Substitutions in a minibinder against an Activator of Hsp90 ATPase homologue domain

The target is Activator of Hsp90 ATPase homologue 1/2-like C-terminal domain-containing protein.

Target sequence: MINLVSIEEISEIDASAETVFNILNDNLNYPKWSLGAEEIKQIGEGKWLTKSRIGETTVTRKEAVPNERLIFTNEGSPFSEVGEFITPKGDGVEVMVRGTLKDDSMLEKVRKPTQEFLKSLKTYAEFLESGGNPDDYNKNELITIQ

Starting binder sequence: NKEKIERLRGNAKEVFEEHKGEFSDDVVEAVRKALDEGDVESMDKALDVMAEDENESNSVAMQLLYAIAVMILLLLKQ

Predicted starting complex, target first:
């Protein structure tokens, strides 16, 4: 029996569960806020193709429990499955991302990208929660300006 | 297959050369070797160097990391 290894990372986000869930469940909008996502198109019910200049990833939503969790499976990625779990904490939420790996040797190699995914989510979610206009958001500008 | 690996490697090399100024010297050296050699050992080393790098992540860095990881997985599948 082979046990798959998963990486787990957490972030506290000063936003409602609904705000965070709606961001994570809006796959076509990922390029707005997530680093590494350039173009996404829907290719079926609960299935999307993420494209960049280098390559493609196919993402399939396997489970969506409103305001609580999302589970996706992936093709063309070091992850076979990604779970996103939202729990109340203080006035906001704690979000845990669990990435199940296709190969155990990838564990330490994907830690930093997983942390950056959560950082990007936190930044965008808190921007929206504070009343920010999505049309004004520039994911690269918040990293490099003021 | 070999076709997918060569496409990923070629695209990754093109994007990497356009953006190499955004990376540390250690990352540039390791990634260039991995993309030039195209073997699992060099690619695995490049991922380790990228993972240990203290520089802030960016969109290109994440795309390169994932592409190299996928190429390793495809090579191992053969």
């Amino acid at each position: 029996m082979i046990n798959l290894v998963s990486i787990e990372e957490i972030s506290e986000i000063d936003a409602s569960a609904e705000t965070v869930f709606n961001i994570l469940n809006d796959n076509l909008n990922y390029p707005k806020w997530s680093l590494g996502a350039e173009e996404i198109k829907q290719i079926g019910e609960g299935k999307w193709l993420t494209k960049s200049r280098i390559g493609e990833t196919t993402v399939t939503r396997k489970e969506a429990v409103p305001n609580e969790r999302l589970i996706f499976t992936n093709e063309g990625s070091p992850f076979s499955e990604v779970g996103e779990f939202i729990t109340p904490k203080g006035d906001g939420v704690e979000v845990m991302v669990r990435g199940t790996l296709k190969d155990d040797s990838m564990l330490e190699k994907v830690r930093k990208p997983t942390q950056e995914f959560l950082k990007s989510l936190k930044t965008y979610a808190e921007f929206l929660e504070s009343g920010g206009n999505p049309d004004d958001y520039n994911k690269n500008e918040l990293i490099t300006i003021q | 297959n070999k076709e997918k690996i060569e496409r990923l490697r070629g695209n990754a090399k093109e994007v990497f050369e356009e953006h190499k100024g955004e990376f540390s010297d250690d990352v540039v050296e390791a990634v260039r070797k991995a993309l030039d050699e195209g073997d699992v050992e060099s690619m695995d080393k490049a991922l380790d160097v990228m993972a240990e790098d203290e520089n802030e992540s960016n969109s290109v860095a994440m795309q390169l990391l994932y592409a190299i990881a996928v190429m390793i997985l495809l090579l191992l599948k053969q």

All structures here were computed, and every effect on binding is a prediction drawn from them, not a measurement.

Trial 1 made L47F, E56Y and L65F in the starting binder. L47 in helix 3 lay against target K109, the loop residue E56 grazed target I143, and L65 in helix 4 rested on target P113. In the presence of these substitutions, predicted binding appeared diminished. Both phenylalanines kept the leucines' partners, and Y56 met target K112. Binder Q63 gained target G36, while binder S57 lost target E116. The rings may have added bulk without improving the fit, and the starting design remained the parent, the base for further substitutions.

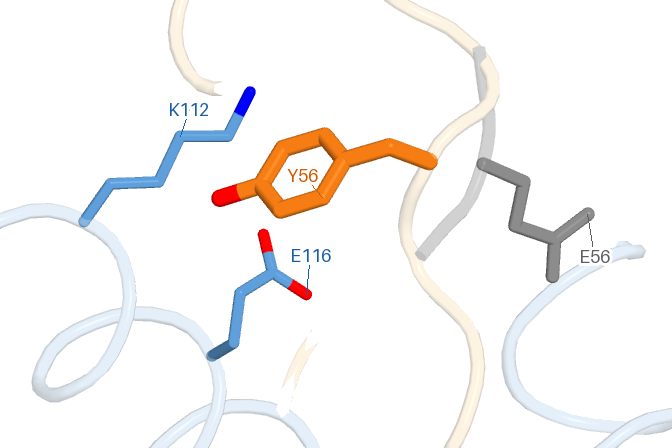
E56Y by target K112 and E116, with the old binder overlaid on the new pose; the old side chain is gray, the new one orange and the target's residues blue. Here and below, any dashes link polar atoms that lie close in one sampled model; the text counts only contacts that most of the models share.

Trial 2 combined N11E, S57D and A67I. N11 in helix 1 touched target I54 and hydrogen-bonded to its backbone, S57 in the loop lay against target E116, and A67 in helix 4 brushed I54. The set was predicted to weaken affinity greatly and was dropped. The variant could not be placed reliably on the target, so any explanation is tentative, but D57 would have brought a negative charge toward E116.

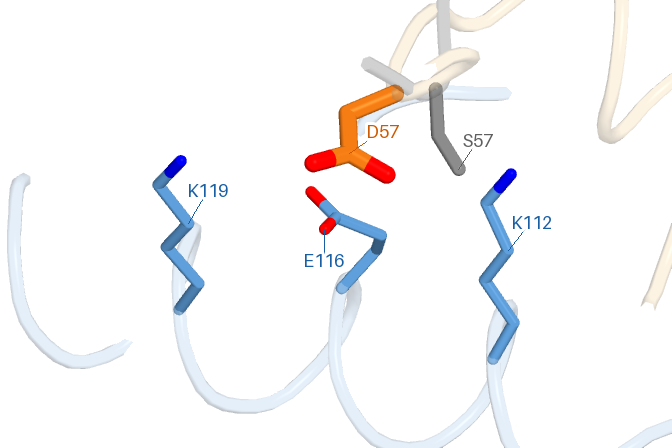
S57D with target K112, E116 and K119, the variant overlaid on the parent's pose.

Trial 3 tested A69M alone. This small helix 4 residue touched target P78 and M106. In terms of predicted binding, A69M made the binder superior to the parent. Methionine kept both partners and reached target K109 and V110, while binder Q63 picked up target G36. Its long, flexible, nonpolar side chain probably filled space that alanine had left empty. This variant became the parent.

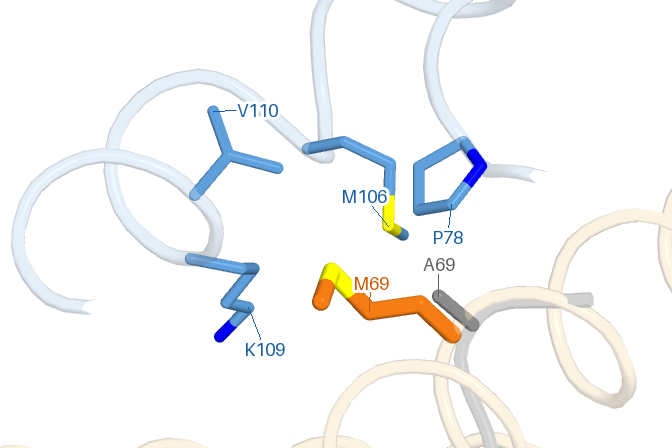
A69M among target P78, M106, K109 and V110.

Trial 4 made L65Y, at a leucine that in this parent only skimmed target P113. The variant's affinity was estimated to be far lower than the parent's. Y65 packed against target K109 and P113 and hydrogen-bonded to the K109 backbone. However, binder S59 lost its hydrogen bond to target G36, and binder Q63 lost G36 and target S52. A ring here may pry the start of helix 4 out of position, so a local gain can cost contacts elsewhere. Leucine stayed.

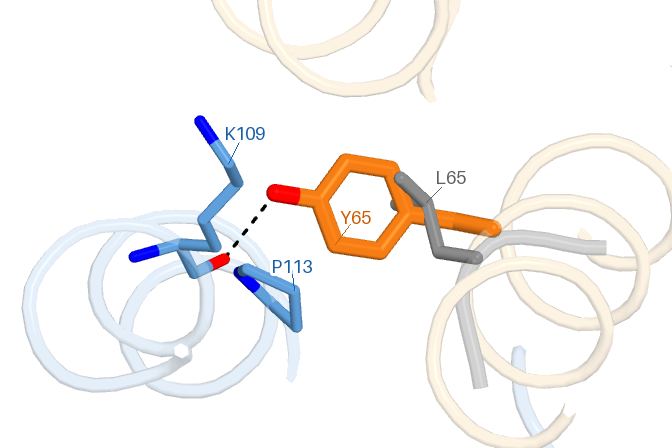
L65Y beside target K109 and P113.

Trial 5 changed helix 1 with N11M, E14K and V15I. N11 held target I54, E14 formed a salt bridge with target R53, and V15 touched both. Modelling suggested much poorer binding. The binder took a different pose, with M11 against R53 and neither K14 nor I15 in steady contact. Losing a hydrogen bond while reversing a charge beside an arginine plausibly unseated the helix. The parent was kept.

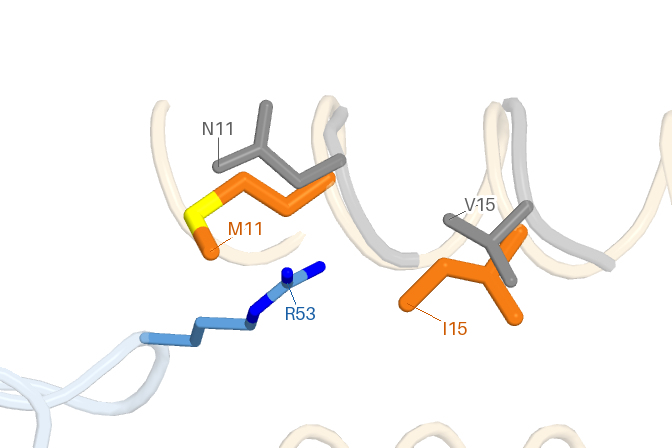
N11M and V15I with target R53, the old binder overlaid on the new pose.

Trial 6 made I72N, where the helix 4 isoleucine leaned on target M106. With this substitution, predicted binding appeared sharply diminished. N72 still touched M106, as binder L47 now did, and binder S59 traded its hydrogen bond to target G36 for one to target N140. A polar amide is probably a poor partner for methionine, and asparagine also favors helices less than isoleucine does. It was not adopted.

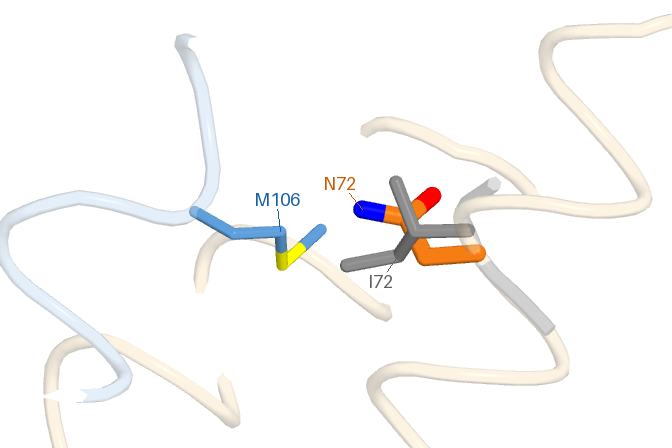
I72N next to target M106.

Trial 7 combined E14F, I72E and L73Q. E14 paired with target R53, I72 touched target M106, and L73 in helix 4 covered target P78, D103 and M106. Together they were predicted to weaken affinity. F14 had no lasting contact, E72 stayed on M106, and Q73 kept only P78, adding a hydrogen bond to its backbone. Binder V70 gained P78, but binder K77 came near the like-charged target K102. The lost salt bridge and thinner nonpolar cover could both have contributed, and the set was discarded.

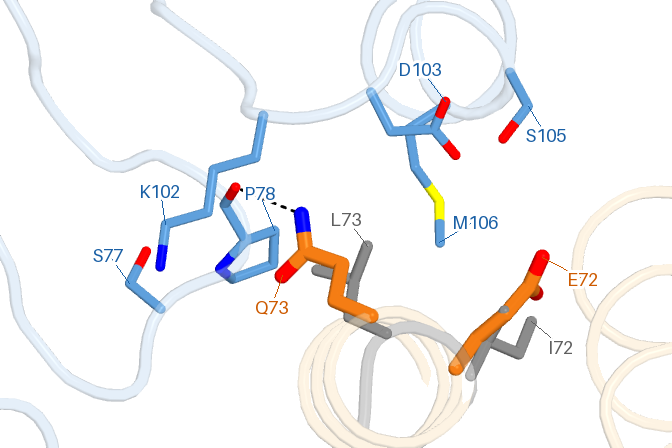
L73Q and I72E with target P78, K102, D103 and M106.

Trial 8 tested M62E. The methionine, early in helix 4, packed against target L35 and P113. For target binding, the substitution was expected to leave the binder far inferior to the parent. The pose shifted, and E62 formed a salt bridge with target K119 but sat against the like-charged target E116. Binder S59 and Q63 lost target G36, and Q63 also lost its packing on target E38. The salt bridge apparently could not repay the repulsion and lost nonpolar contact, so methionine remained.

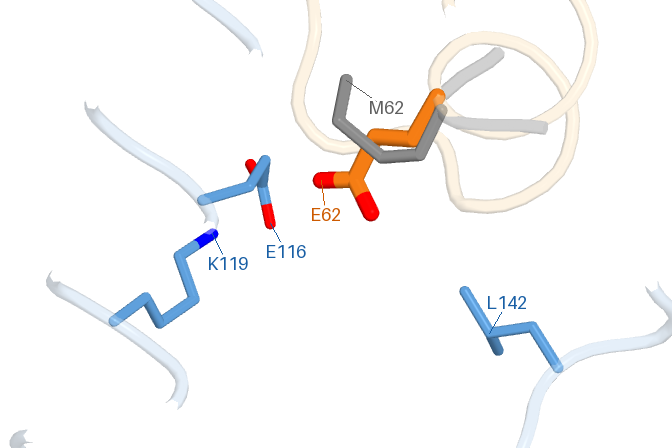
M62E with target E116, K119 and L142, the old binder overlaid on the new pose.

Trial 9 made N11F, A12E and L47R. N11 hydrogen-bonded to target I54, A12 in helix 1 grazed it, and L47 lay on target K109. The variant's affinity was estimated to be far below the parent's. In a different pose, F11 met target F127, S130, G131 and G132, while E12 and R47 found no steady partners. Charges beside I54 and K109 may have disfavored the original placement, as may the lost hydrogen bond. None of the three was retained.

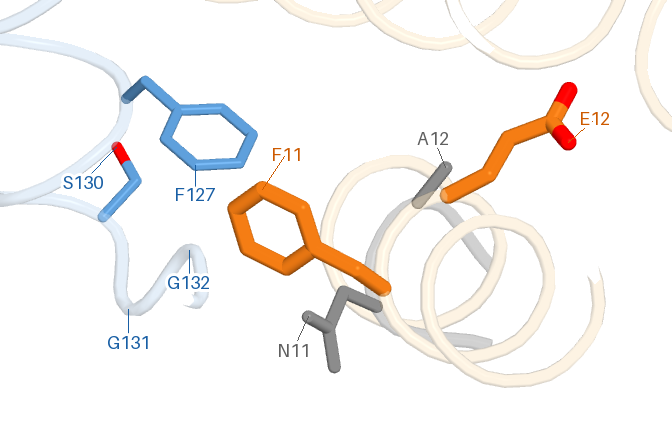
N11F and A12E with target F127, S130, G131 and G132, the old binder overlaid on the new pose.

Trial 10 brought together E14W, L47H and V70I. E14 paired with target R53, L47 touched target K109, and V70 in helix 4 touched target S77. The calculation suggested much poorer binding, and the parent stood. No dependable pose emerged, so contacts cannot explain the result, although tryptophan could not have kept the salt bridge.

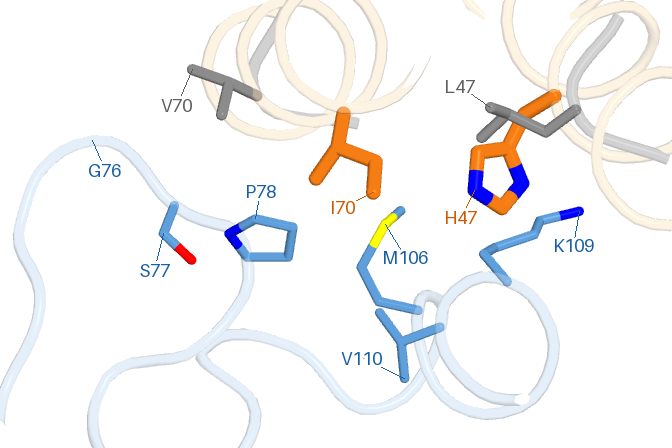
V70I and L47H with target S77, P78, M106 and K109, the variant overlaid on the parent's pose.

Trial 11 combined L47R, M62I and L73A. The old residues packed, respectively, on target K109, on target L35 and P113, and on target P78, D103 and M106. In their replacements' presence, predicted binding appeared greatly diminished. Again the placement was uncertain. Arginine might repel K109, and alanine would give up much of leucine's nonpolar surface, but neither was tested alone. The parent was unchanged.

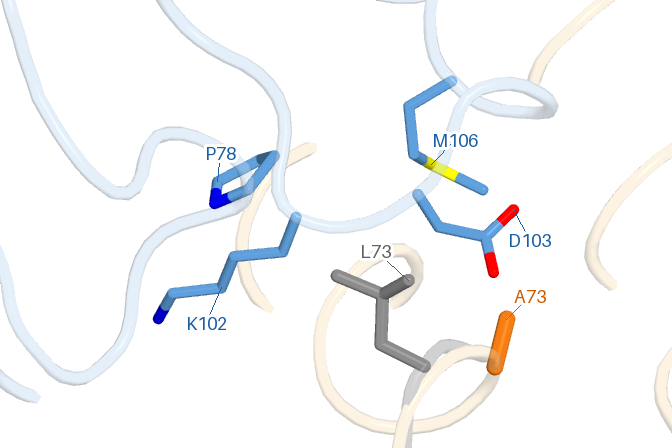
L73A with target P78, K102, D103 and M106, the variant overlaid on the parent's pose.

Trial 12 made L47W, M62W and L76H. L47 touched target K109, M62 touched target L35 and P113, and L76 in helix 4 brushed target D103 and S105. The combination was predicted to weaken affinity severely. W47 added P113, W62 added target E116, H76 hydrogen-bonded to S105, and binder A12 and A67 settled on target I54. Yet binder D53 lost its backbone hydrogen bond to target K112, and binder S59 and Q63 lost target G36. The large rings may have displaced these contacts, and the set was rejected.

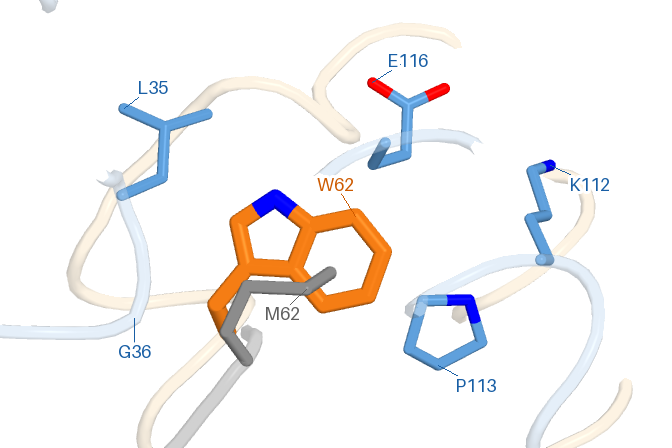
M62W among target L35, G36, K112, P113 and E116.

Trial 13 combined D39T, E56V and S59G. The loop residues D39 and E56 had no steady target contact in the parent, while S59 in helix 4 hydrogen-bonded to the backbone of target G36. In terms of predicted binding, these made the binder superior to the parent. T39 stayed clear of the target, the V56 backbone hydrogen-bonded to target K112, and G59 just brushed target L35 and G36. Binder Q63 took over hydrogen bonding to the G36 backbone, and binder Y66 gained target F79. Glycine may have allowed a closer approach, and shedding two acidic residues may have suited this acidic target, but the credit cannot be divided. All three entered the new parent.

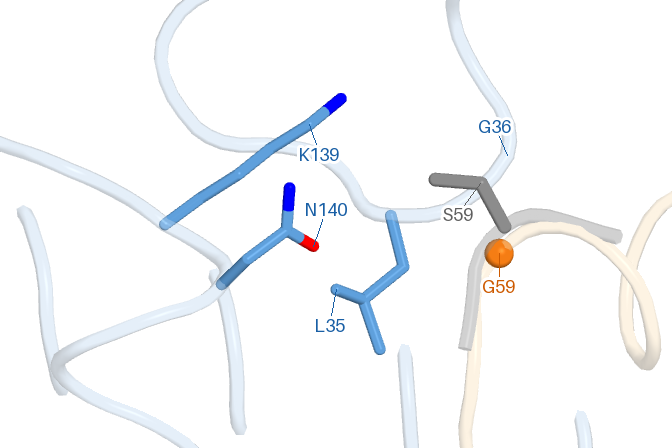
S59G near target L35, G36, K139 and N140.

Trial 14 made N11G, Y66H and I72V. N11 held target I54, Y66 in helix 4 spanned target P78, F79 and P113, and I72 touched target M106. The variant's affinity was estimated to be lower than the parent's. G11 only grazed target R53 and I54, V72 kept M106, and H66 exchanged the tyrosine's packing for hydrogen bonds to target T57 and the G76 backbone. Binder A51 and A67 gained target K112 and I54, respectively. Three smaller side chains probably buried less surface, and the parent was retained.

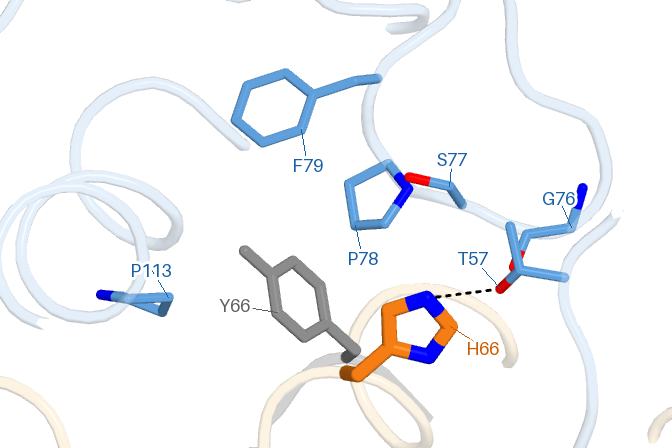
Y66H with target T57, G76, P78, F79 and P113.

Trial 15 combined L8A, A67G and V70I. L8 in helix 1 packed on target I54, A67 brushed it, and V70 touched target S77. Modelling suggested poorer binding. I70 spread onto target G76 and P78, but A8 and G67 only skimmed I54. Binder N11 left I54 for the target R53 backbone, and binder Y66 lost target F79, though binder A12 gained I54 and V56 packed on target K112. A looser hold on I54 and a helix-weakening glycine may have outweighed the gains. The set was not carried forward.

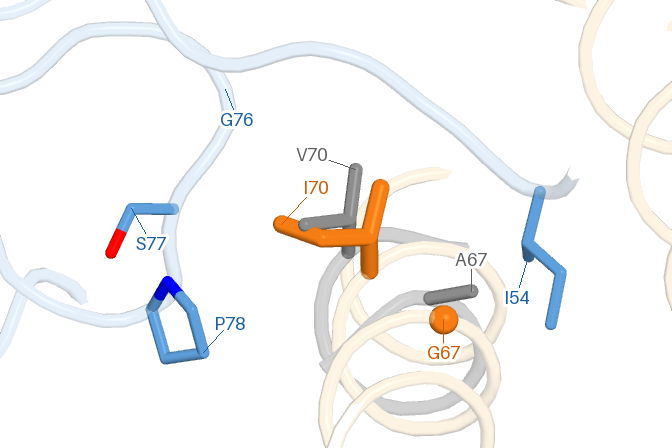
V70I and A67G with target I54, G76, S77 and P78.

Trial 16 tested L76K, at a leucine that lightly touched target D103. With this substitution, predicted binding appeared essentially unaffected. K76 formed a salt bridge with D103 and a hydrogen bond with target S105. At the interface's edge, water competes for such partners, which may explain the lack of benefit. The parent kept its leucine.

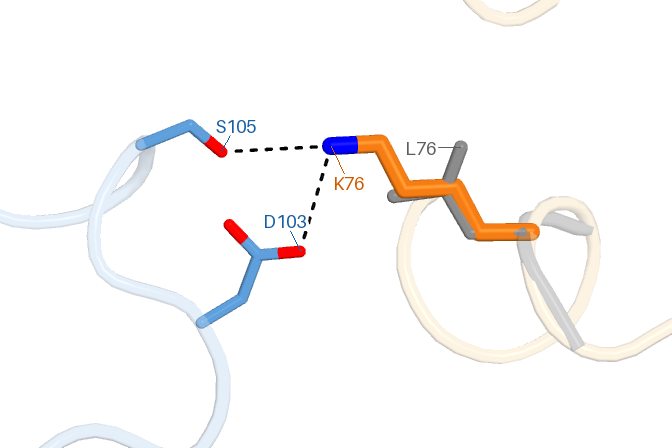
L76K beside target D103 and S105.

Trial 17 made N11V, D48E and Y66W. N11 hydrogen-bonded to target I54, D48 in helix 3 formed a salt bridge with target K109, and Y66 covered target P78, F79 and P113. The set was predicted to weaken affinity. V11 merely brushed target R53 and I54, E48 lost the salt bridge, and W66 hydrogen-bonded to target T57 but left P113. Binder L65 lost P113 and V70 lost target S77, while V56 packed on target K112. Even the conservative D48E did not preserve its contact, though any of these losses could have mattered. The parent stood.

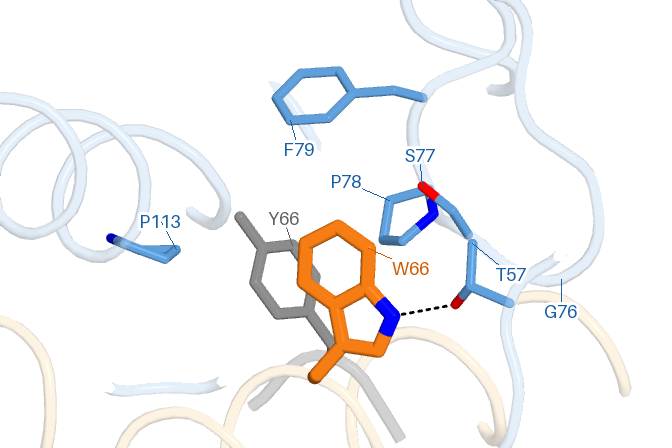
Y66W with target T57, P78, F79 and P113.

The best design was that of trial 13, carrying D39T, E56V, S59G and A69M. It was predicted to bind far better than the starting design, with a confidently modelled interface.

Final binder sequence: NKEKIERLRGNAKEVFEEHKGEFSDDVVEAVRKALDEGTVESMDKALDVMAEDENVSNGVAMQLLYAIMVMILLLLKQ

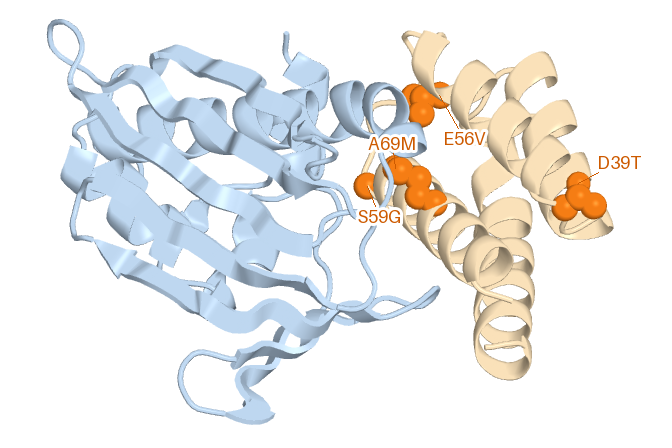
The final complex, with the target pale blue, the binder pale orange and the side chains that differ from the start as orange spheres.

The predictions favor a largely nonpolar face on binder helix 4. The clearest gain was methionine at 69, reaching target P78, M106, K109 and V110. Around it they favor binder M62 and L65 on target P113, Y66 across target P78, F79 and P113, V70 on target S77, and I72 and L73 on target M106. Single substitutions argue against an acid at 62, tyrosine at 65 and asparagine at 72, while the peripheral position 76 accepted leucine or lysine.

On either side, the favored design holds target R53 and I54 with binder L8, N11, V15, E18 and L64, and target K109 with binder L47 and the acids D44 and D48. Every variant that replaced N11 or L47 fared worse, although always alongside other substitutions. The predictions also favor binder Q63 hydrogen-bonding to target G36 and E38, and backbone hydrogen bonds from binder D53 and V56 to target K112, with valine 56 and glycine 59 supported only as part of a set. They disfavor bulky rings or new polar contacts that come at the expense of this existing fit.